User: The target is an alkyl sulfatase C-terminal domain-containing protein from Planctomycetota, and the binder is a nanobody. Residues are numbered sequentially along each chain.
Target sequence: MASPAPADFTAILARMIALIDTKLSPVQREKLATAMPSIQWEFPDVDTKLCLAASNDALRVAEPVDHPPFVVRMARSTLEDAAFGRRSLGAAFLAGRIHVRGMNPLRLREFIMLVDPLLESYREAYLESASPPSAPVS
Starting nanobody: QVQLQESGGGLVQAGGSLRLSCVASGRTISDDMMVWFRQAPGKERKFVAAIFDDLLFYAESVKGRFTISRDNAKNTVHLQMNSLKPEDTAVYYCHSRDFEEGPVYWGKGTQVTVSS

The predicted pose of the binder on its target:
């Protein structure tokens, strides 16, 4: 059975970022903010860019910039395949399906720890967007 | 000018072993992510193994059979390939990733042929 089409990919990504924030401990958020205070996500196949800004207080959406210090670029399908278990994000990265600029060993170690919360959050955001509107809850 | 030179390929019987080497010149690779890829005839280039600092990664199809290692004193990356199968037949490419705004580097490849 086919799911309803998602409404807006940018909205799914923004929701994903909010959901990731709920899954991180304060220590994890501080480590992320130290290693990667911004992560620019780029999806050229669907002409979409979005920045995750990390601080000690929160993860939030920020405006994409022309020369971001840390970029992760992939097809939308690459992210979805990982989120739904068809191919791991790490394997896609190592196979050259994910392009990264600004990576260093510290960032890679912290990015690896981010992967499971990220994929879980994307999956949740995607399914929320594909669900029909709910009846009012009493 | 950066050059990556693979060696150690050849013809081997199924079940045999080969050790590939990739020597880098023009750049110290100790801080790079070094990756082995392979490409069978008519197929896309596929990830095999990678090393970045103390982090090691392997494709599922080679786990337990292949081992990636690095010798920083010789500016060299190795791929030890054991228990070779005919499906391992491919050109193996060494790849260097500098995650700054510089170019990525590829070797010219070394042929590995595994006969049954």
């Amino acid at each position: 059975m086919a799911s309803p089409a998602p409404a807006d990919f940018t909205a799914i990504l923004a929701r994903m970022i909010a959901l990731i924030d709920t899954k991180l401990s304060p220590v994890q958020r501080e480590k992320l903010a130290t290693a990667m205070p911004s992560i620019q996500w780029e999806f050229p196949d669907v002409d979409t860019k979005l920045c995750l800004a990390a601080s000690n207080d929160a993860l939030r959406v920020a405006e994409p910039v022309d020369h971001p210090p840390f970029v992760v670029r992939m097809a939308r399908s690459t992210l979805e395949d990982a989120a739904f278990g068809r191919r791991s994000l790490g394997a896609a990265f190592l196979a050259g399906r994910i392009h990264v600029r600004g990576m260093n060993p510290l960032r890679l170690r912290e990015f690896i720890m981010l992967v499971d919360p990220l994929l879980e959050s994307y999956r949740e955001a995607y399914l929320e967007s594909a669900s029909p509107p709910s009846a009012p809850v009493s | 000018q950066v050059q990556l030179q693979e060696s150690g390929g050849g013809l081997v019987q199924a079940g045999g072993s080969l050790r590939l080497s990739c020597v880098a010149s023009g750049r110290t690779i100790s801080d790079d992510m070094m990756v082995w890829f392979r490409q069978a005839p008519g197929k896309e280039r596929k990830f095999v193994a990678a090393i970045f600092d103390d982090l090691l990664f392997y494709a599922e199809s080679v786990k337990g059979r292949f081992t990636i290692s690095r010798d920083n004193a010789k500016n060299t990356v190795h791929l030890q390939m054991n228990s070779l199968k005919p499906e391992d037949t491919a050109v193996y490419y060494c790849h260097s990733r500098d995650f700054e705004e510089g170019p990525v580097y590829w070797g010219k490849g070394t042929q590995v042929t595994v006969s049954s």
All structures and binding effects here are plausible estimates from computer modelling; none has been measured. What does the L55I substitution in CDR2 do to this first template?

Advisor: It is predicted to boost binding strongly, so I55 joins the template. The starting nanobody has no pose the model trusts, which leaves no old contacts to compare. In the mutant, I55 sits against P105, L108 and R109 of the target. Leucine and isoleucine are equally greasy and similar in size, so side-chain shape may matter here, though the contacts can't prove it.

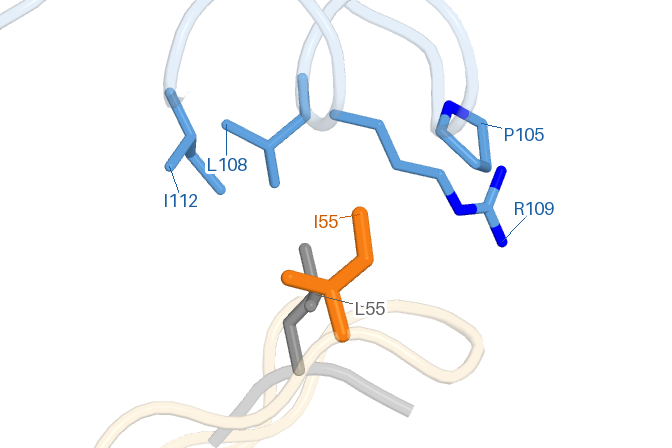
L55I in CDR2, with the old side chain gray, the new one orange and target residues P105, L108, R109 and I112 blue. These views use one predicted model apiece and draw its polar contacts as dashes; a bond that most other predictions lack is treated as absent in the text.

User: What if I55L is combined with R97Y in CDR3?

Advisor: Predicted affinity is much lower, and the template stays as it is. The model loses its confident placement of both residues. Before, I55 covers P105, L108 and R109, while the R97 side chain hydrogen-bonds to the backbone of the target's L94 and rests on that residue. Since I55L alone recreates the poorly ranked start, it could account for the whole drop; what R97Y adds stays hidden.

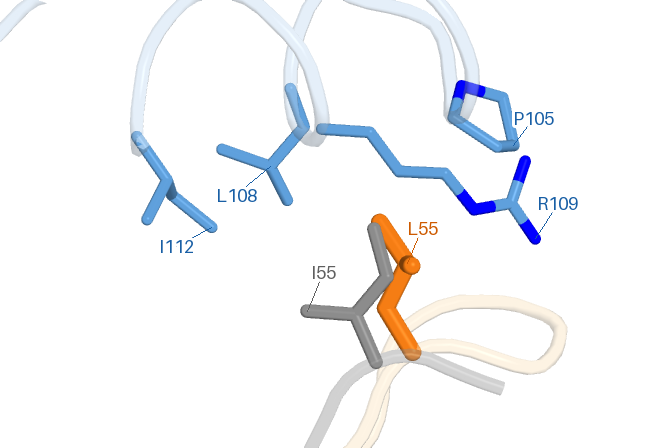
I55L in CDR2, shown with target residues P105, L108, R109 and I112.

User: Next, D54N in CDR2 together with V104S in CDR3?

Advisor: The modelled interface improves, and both substitutions enter the template. That is surprising from the contacts at position 54: D54 forms a salt bridge with the target's R109, whereas neutral N54 only grazes it. Position 104 has no steady contact either way. Elsewhere, M33 gains F93, F37 gains A95 and F52 gains M103, while R97 loses L94 and F99 loses L108. This mixed picture doesn't explain the gain or say which substitution brings it.

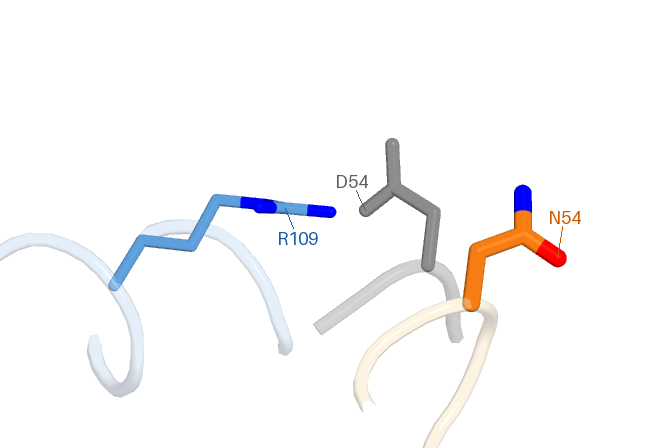
D54N in CDR2, shown with target residue R109.

User: R97 comes up again, this time alone: R97L?

Advisor: This substitution is predicted to destabilize the complex severely, so R97 stays. In the template, the arginine side chain hydrogen-bonds to the backbone of the target's F93 and I98 and also lies against F93. With leucine, no trusted pose remains. A likely reason is that leucine's nonpolar side chain can't form those hydrogen bonds.

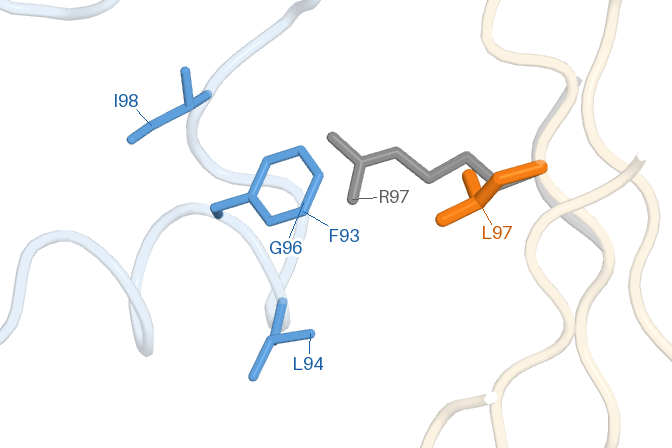
R97L in CDR3, laid onto the earlier design's pose, with target residues F93, L94, G96 and I98.

User: And N54D paired with F57I, both in CDR2?

Advisor: Predicted binding is reduced, and the template keeps N54 and F57. D54 regains its salt bridge with R109, and the binder's E101 now pairs with the target's R101. At position 57, however, phenylalanine covers L94, L108 and I112, while isoleucine keeps only L94. The smaller side chain probably gives up too much greasy contact, though the pairing leaves that unproven.

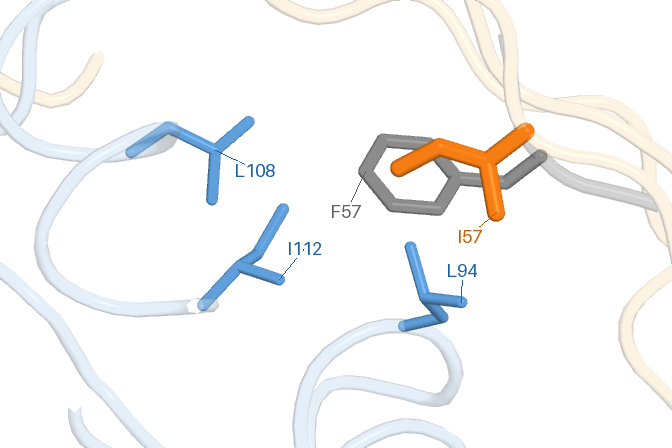
F57I in CDR2, shown with target residues L94, L108 and I112.

User: Suppose N54D comes with F99L in CDR3 instead?

Advisor: Predicted affinity is higher, and the template now carries D54 and L99. D54 again forms the salt bridge with R109, a natural match of opposite charges. L99 still rests on F93, V100 and M103, and its backbone bonds to the backbone of M103 as well as the target's G102. E100 also gains a backbone bond to that glycine, while I55 loses P105. The two substitutions can't be credited separately.

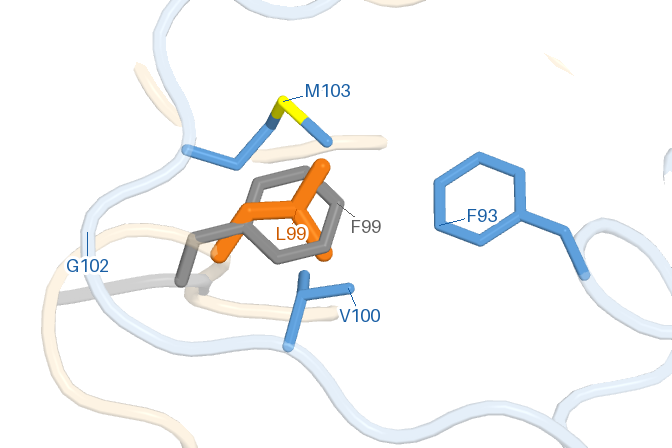
F99L in CDR3, shown with target residues F93, V100, G102 and M103.

User: What about E100D with G102F, both in CDR3?

Advisor: The modelled interface deteriorates badly, so the template is unchanged. E100's backbone bond to the target's G102 fades to a light touch from D100. The binder's own G102 brushes H99, V100 and R101, but F102 has no steady contact at all. Phenylalanine's bulk may not fit this spot, although E100D could share the blame.

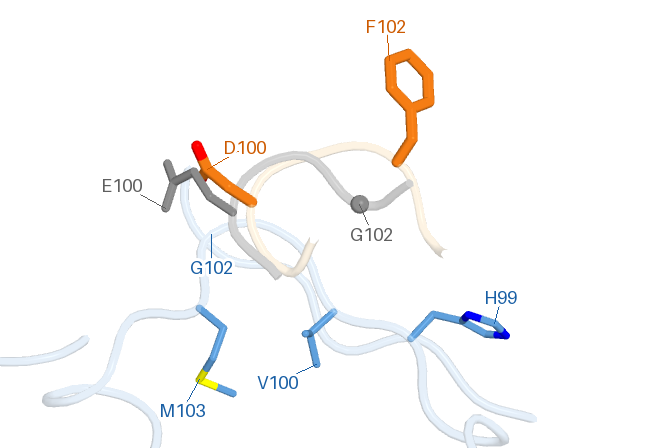
G102F and E100D in CDR3, shown with target residues H99, V100, G102 and M103.

User: Now D53Y and F57L in CDR2?

Advisor: Together they are predicted to diminish binding sharply, and neither is kept. Y53 still reaches P105, as D53 does. L57 holds on to L94 but loses L108, which fits the idea that a smaller side chain covers less here. M33 and F37 both gain L94, evidently without making up the difference. The loss of D53's negative charge may also count.

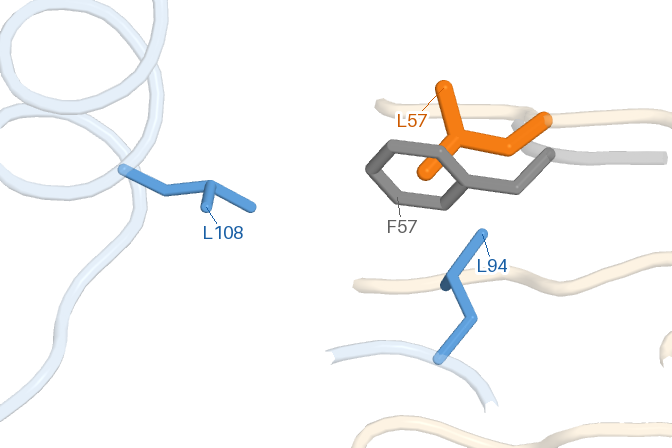
F57L in CDR2, shown with target residues L94 and L108.

User: Does D54N fare any better alongside L99I?

Advisor: No, predicted binding is far weaker, and D54 and L99 remain. The template's salt bridge to R109 disappears from view, as do L99's contacts with F93, V100 and M103 and its backbone bonds to G102 and M103, because the model finds no reliable pose. Isoleucine is as greasy as leucine, so greasiness alone doesn't explain the result, and either substitution could be responsible.

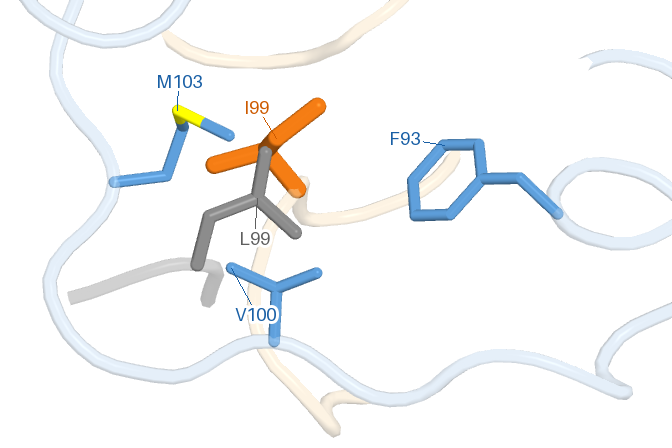
L99I in CDR3, shown with target residues F93, V100 and M103.

User: And L99M with F57G?

Advisor: This mutant is predicted to destabilize the complex strongly, so it is set aside. M99 keeps every contact L99 has, backbone bonds included. G57, by contrast, loses both L94 and L108, as expected without a side chain. R97 also trades its hydrogen bond to the backbone of I98 for one to L94. The contacts point toward the missing phenylalanine, but they don't clear L99M.

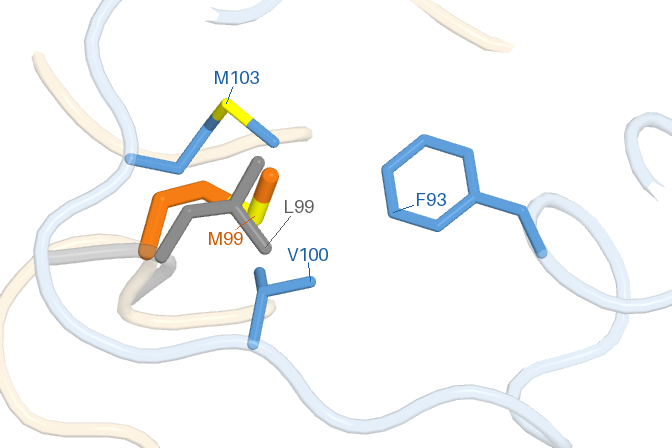
L99M in CDR3, shown with target residues F93, V100 and M103.

User: How about L99V with M33I in CDR1?

Advisor: Predicted affinity falls steeply, and the template stands. M33 normally rests on F93, and L99 on F93, V100 and M103; neither replacement has a dependable pose. Both new side chains are greasy but shorter, so they may fill the space around F93 less well. Which one does the harm is unclear.

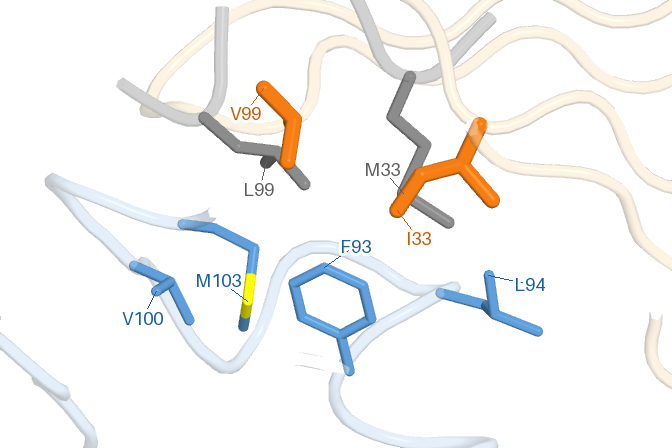
L99V in CDR3 and M33I in CDR1, shown with target residues F93, L94, V100 and M103.

User: What happens with F52G and D53L in CDR2?

Advisor: The modelled interface all but falls apart, and both original residues stay. F52 spans M103, N104, P105 and L108, while D53 sits against P105. Glycine has no side chain to replace that broad aromatic contact, a probable cause of the loss, but D53L also removes a charge and its share can't be separated.

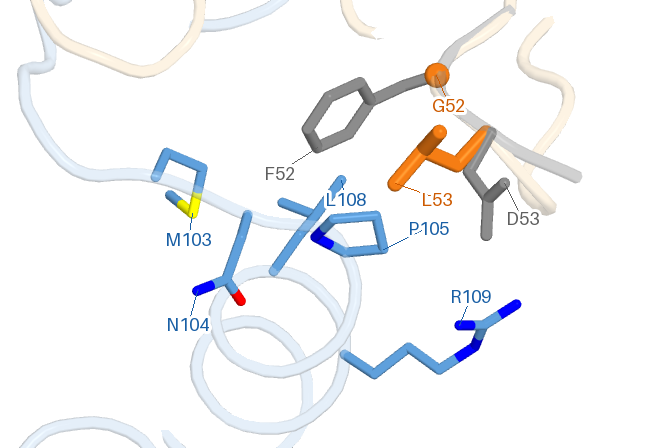
F52G and D53L in CDR2, laid onto the earlier design's pose, with target residues M103, N104, P105, L108 and R109.

User: Back in CDR3, G102D with P103R?

Advisor: Predicted binding is improved, and the template takes on both. Where the binder's G102 only skims H99, V100 and R101, D102 rests firmly on all three, hydrogen-bonds to H99 and forms a salt bridge with R73. An acid facing this basic patch makes chemical sense. Position 103 has no steady contact before or after, so the visible gains sit at 102, though R103 isn't tested alone.

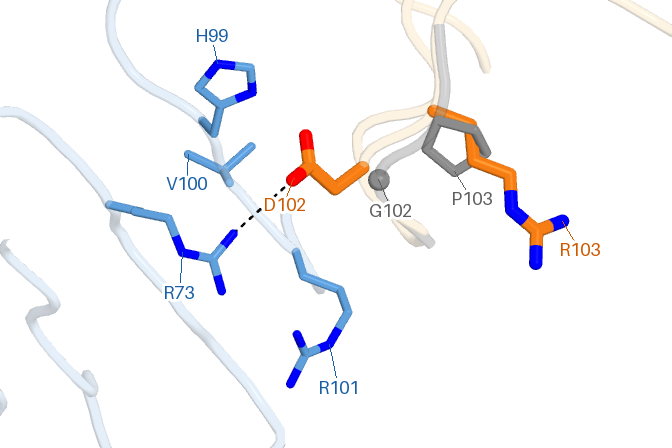
G102D and P103R in CDR3, shown with target residues R73, H99, V100 and R101.

User: Can D102T work there, combined with E101S?

Advisor: The pair is predicted to diminish binding greatly, so D102 and E101 are retained. T102 merely grazes V100, losing the salt bridge to R73 and the hydrogen bond to H99. S101 drops E101's light touch on the target's R101. L99 also loses F93, and E100 its backbone bond to G102. Removing two negative charges beside basic residues is a plausible cause.

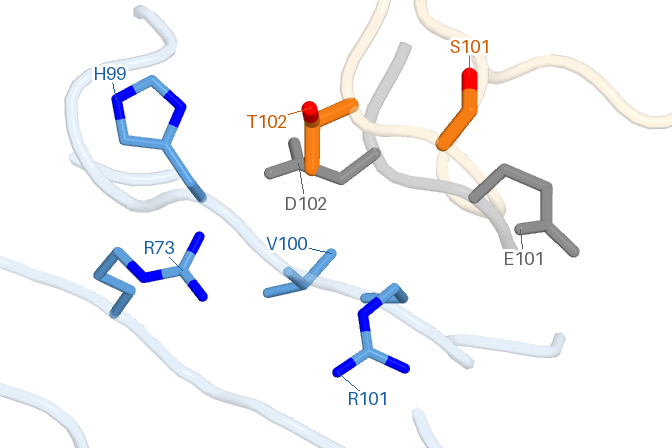
D102T and E101S in CDR3, shown with target residues R73, H99, V100 and R101.

User: And the opposite charge, D102K with E100R?

Advisor: Predicted affinity drops drastically, and the template doesn't change. The model no longer places either residue with confidence, so D102's contacts with R73, H99, V100 and R101 and E100's backbone bond to G102 can't be traced. Two new positive charges near R73 and R101 would be expected to repel, but the pair doesn't show which hurts more.

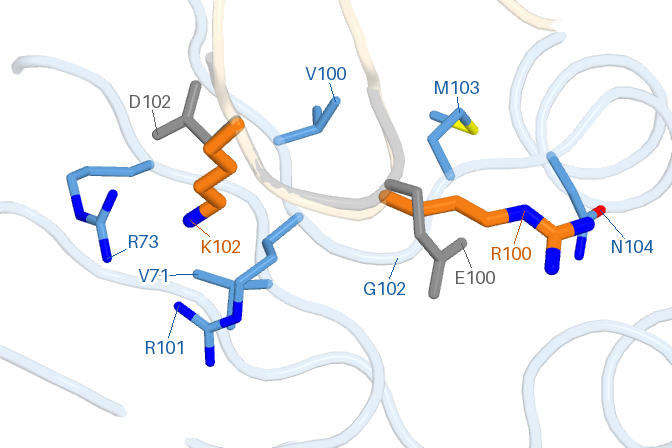
D102K and E100R in CDR3, laid onto the earlier design's pose, with target residues V71, R73, V100, R101, G102, M103 and N104.

User: What about A50N with F52M in CDR2?

Advisor: Predicted binding is greatly reduced, and A50 and F52 stay. A50 lightly touches L94, and F52 covers M103, N104, P105 and L108; neither new residue has a trusted pose. Methionine is greasy but lacks the aromatic ring, and asparagine brings bulk and polarity beside a leucine. Either could be at fault.

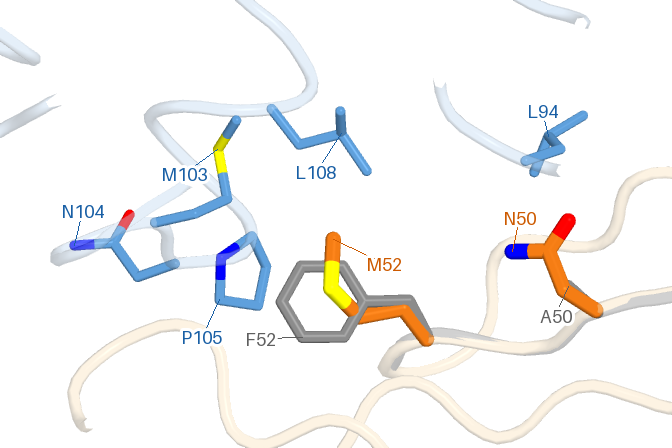
F52M and A50N in CDR2, laid onto the earlier design's pose, with target residues L94, M103, N104, P105 and L108.

User: Which design stands at the end?

Advisor: The one carrying I55, S104, L99, D102 and R103, with D54 as in the starting nanobody. It is predicted to bind far better than the start, with a confident modelled interface.
Final nanobody: QVQLQESGGGLVQAGGSLRLSCVASGRTISDDMMVWFRQAPGKERKFVAAIFDDILFYAESVKGRFTISRDNAKNTVHLQMNSLKPEDTAVYYCHSRDLEEDRSYWGKGTQVTVSS

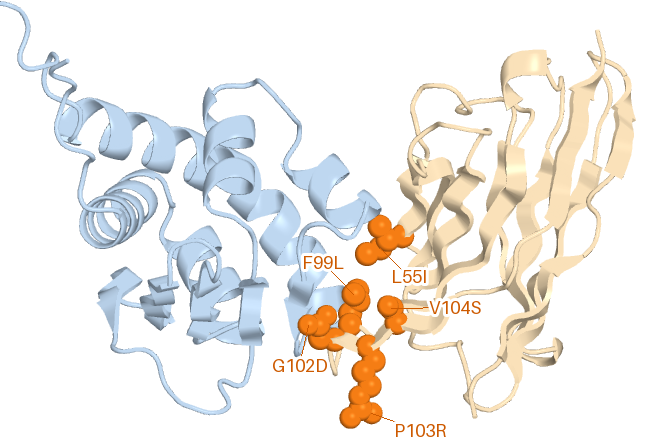
The whole final complex, with the target pale blue, the nanobody pale orange and the side chains that differ from the start as orange spheres.

User: So what does this target want from a binder?

Advisor: The predictions favor greasy CDR2 side chains over L94, M103, P105 and L108. Isoleucine beats leucine at 55 in a direct comparison. Phenylalanine is favored at 52 and 57, where every smaller replacement ranks lower, though always in a pair. In CDR3, R97 reaches the target's backbone through its side chain, and R97L alone is very costly. Leucine is the best choice seen at 99; isoleucine, valine and methionine all appear in weaker pairs. M33 is also worth keeping.

Charge matters too. The target's R73, H99 and R101 favor an acid at 102, and phenylalanine, threonine and lysine there all come with large losses. E100 and D53 look worth keeping, but their replacements are never tested alone. Position 54 stays open: aspartate pairs with R109, yet both aspartate and asparagine appear in improved designs. Positions 103 and 104 show no steady contact, so their roles are unknown. Above all, avoid trimming the aromatic residues in CDR2 or placing positive charge against the basic patch.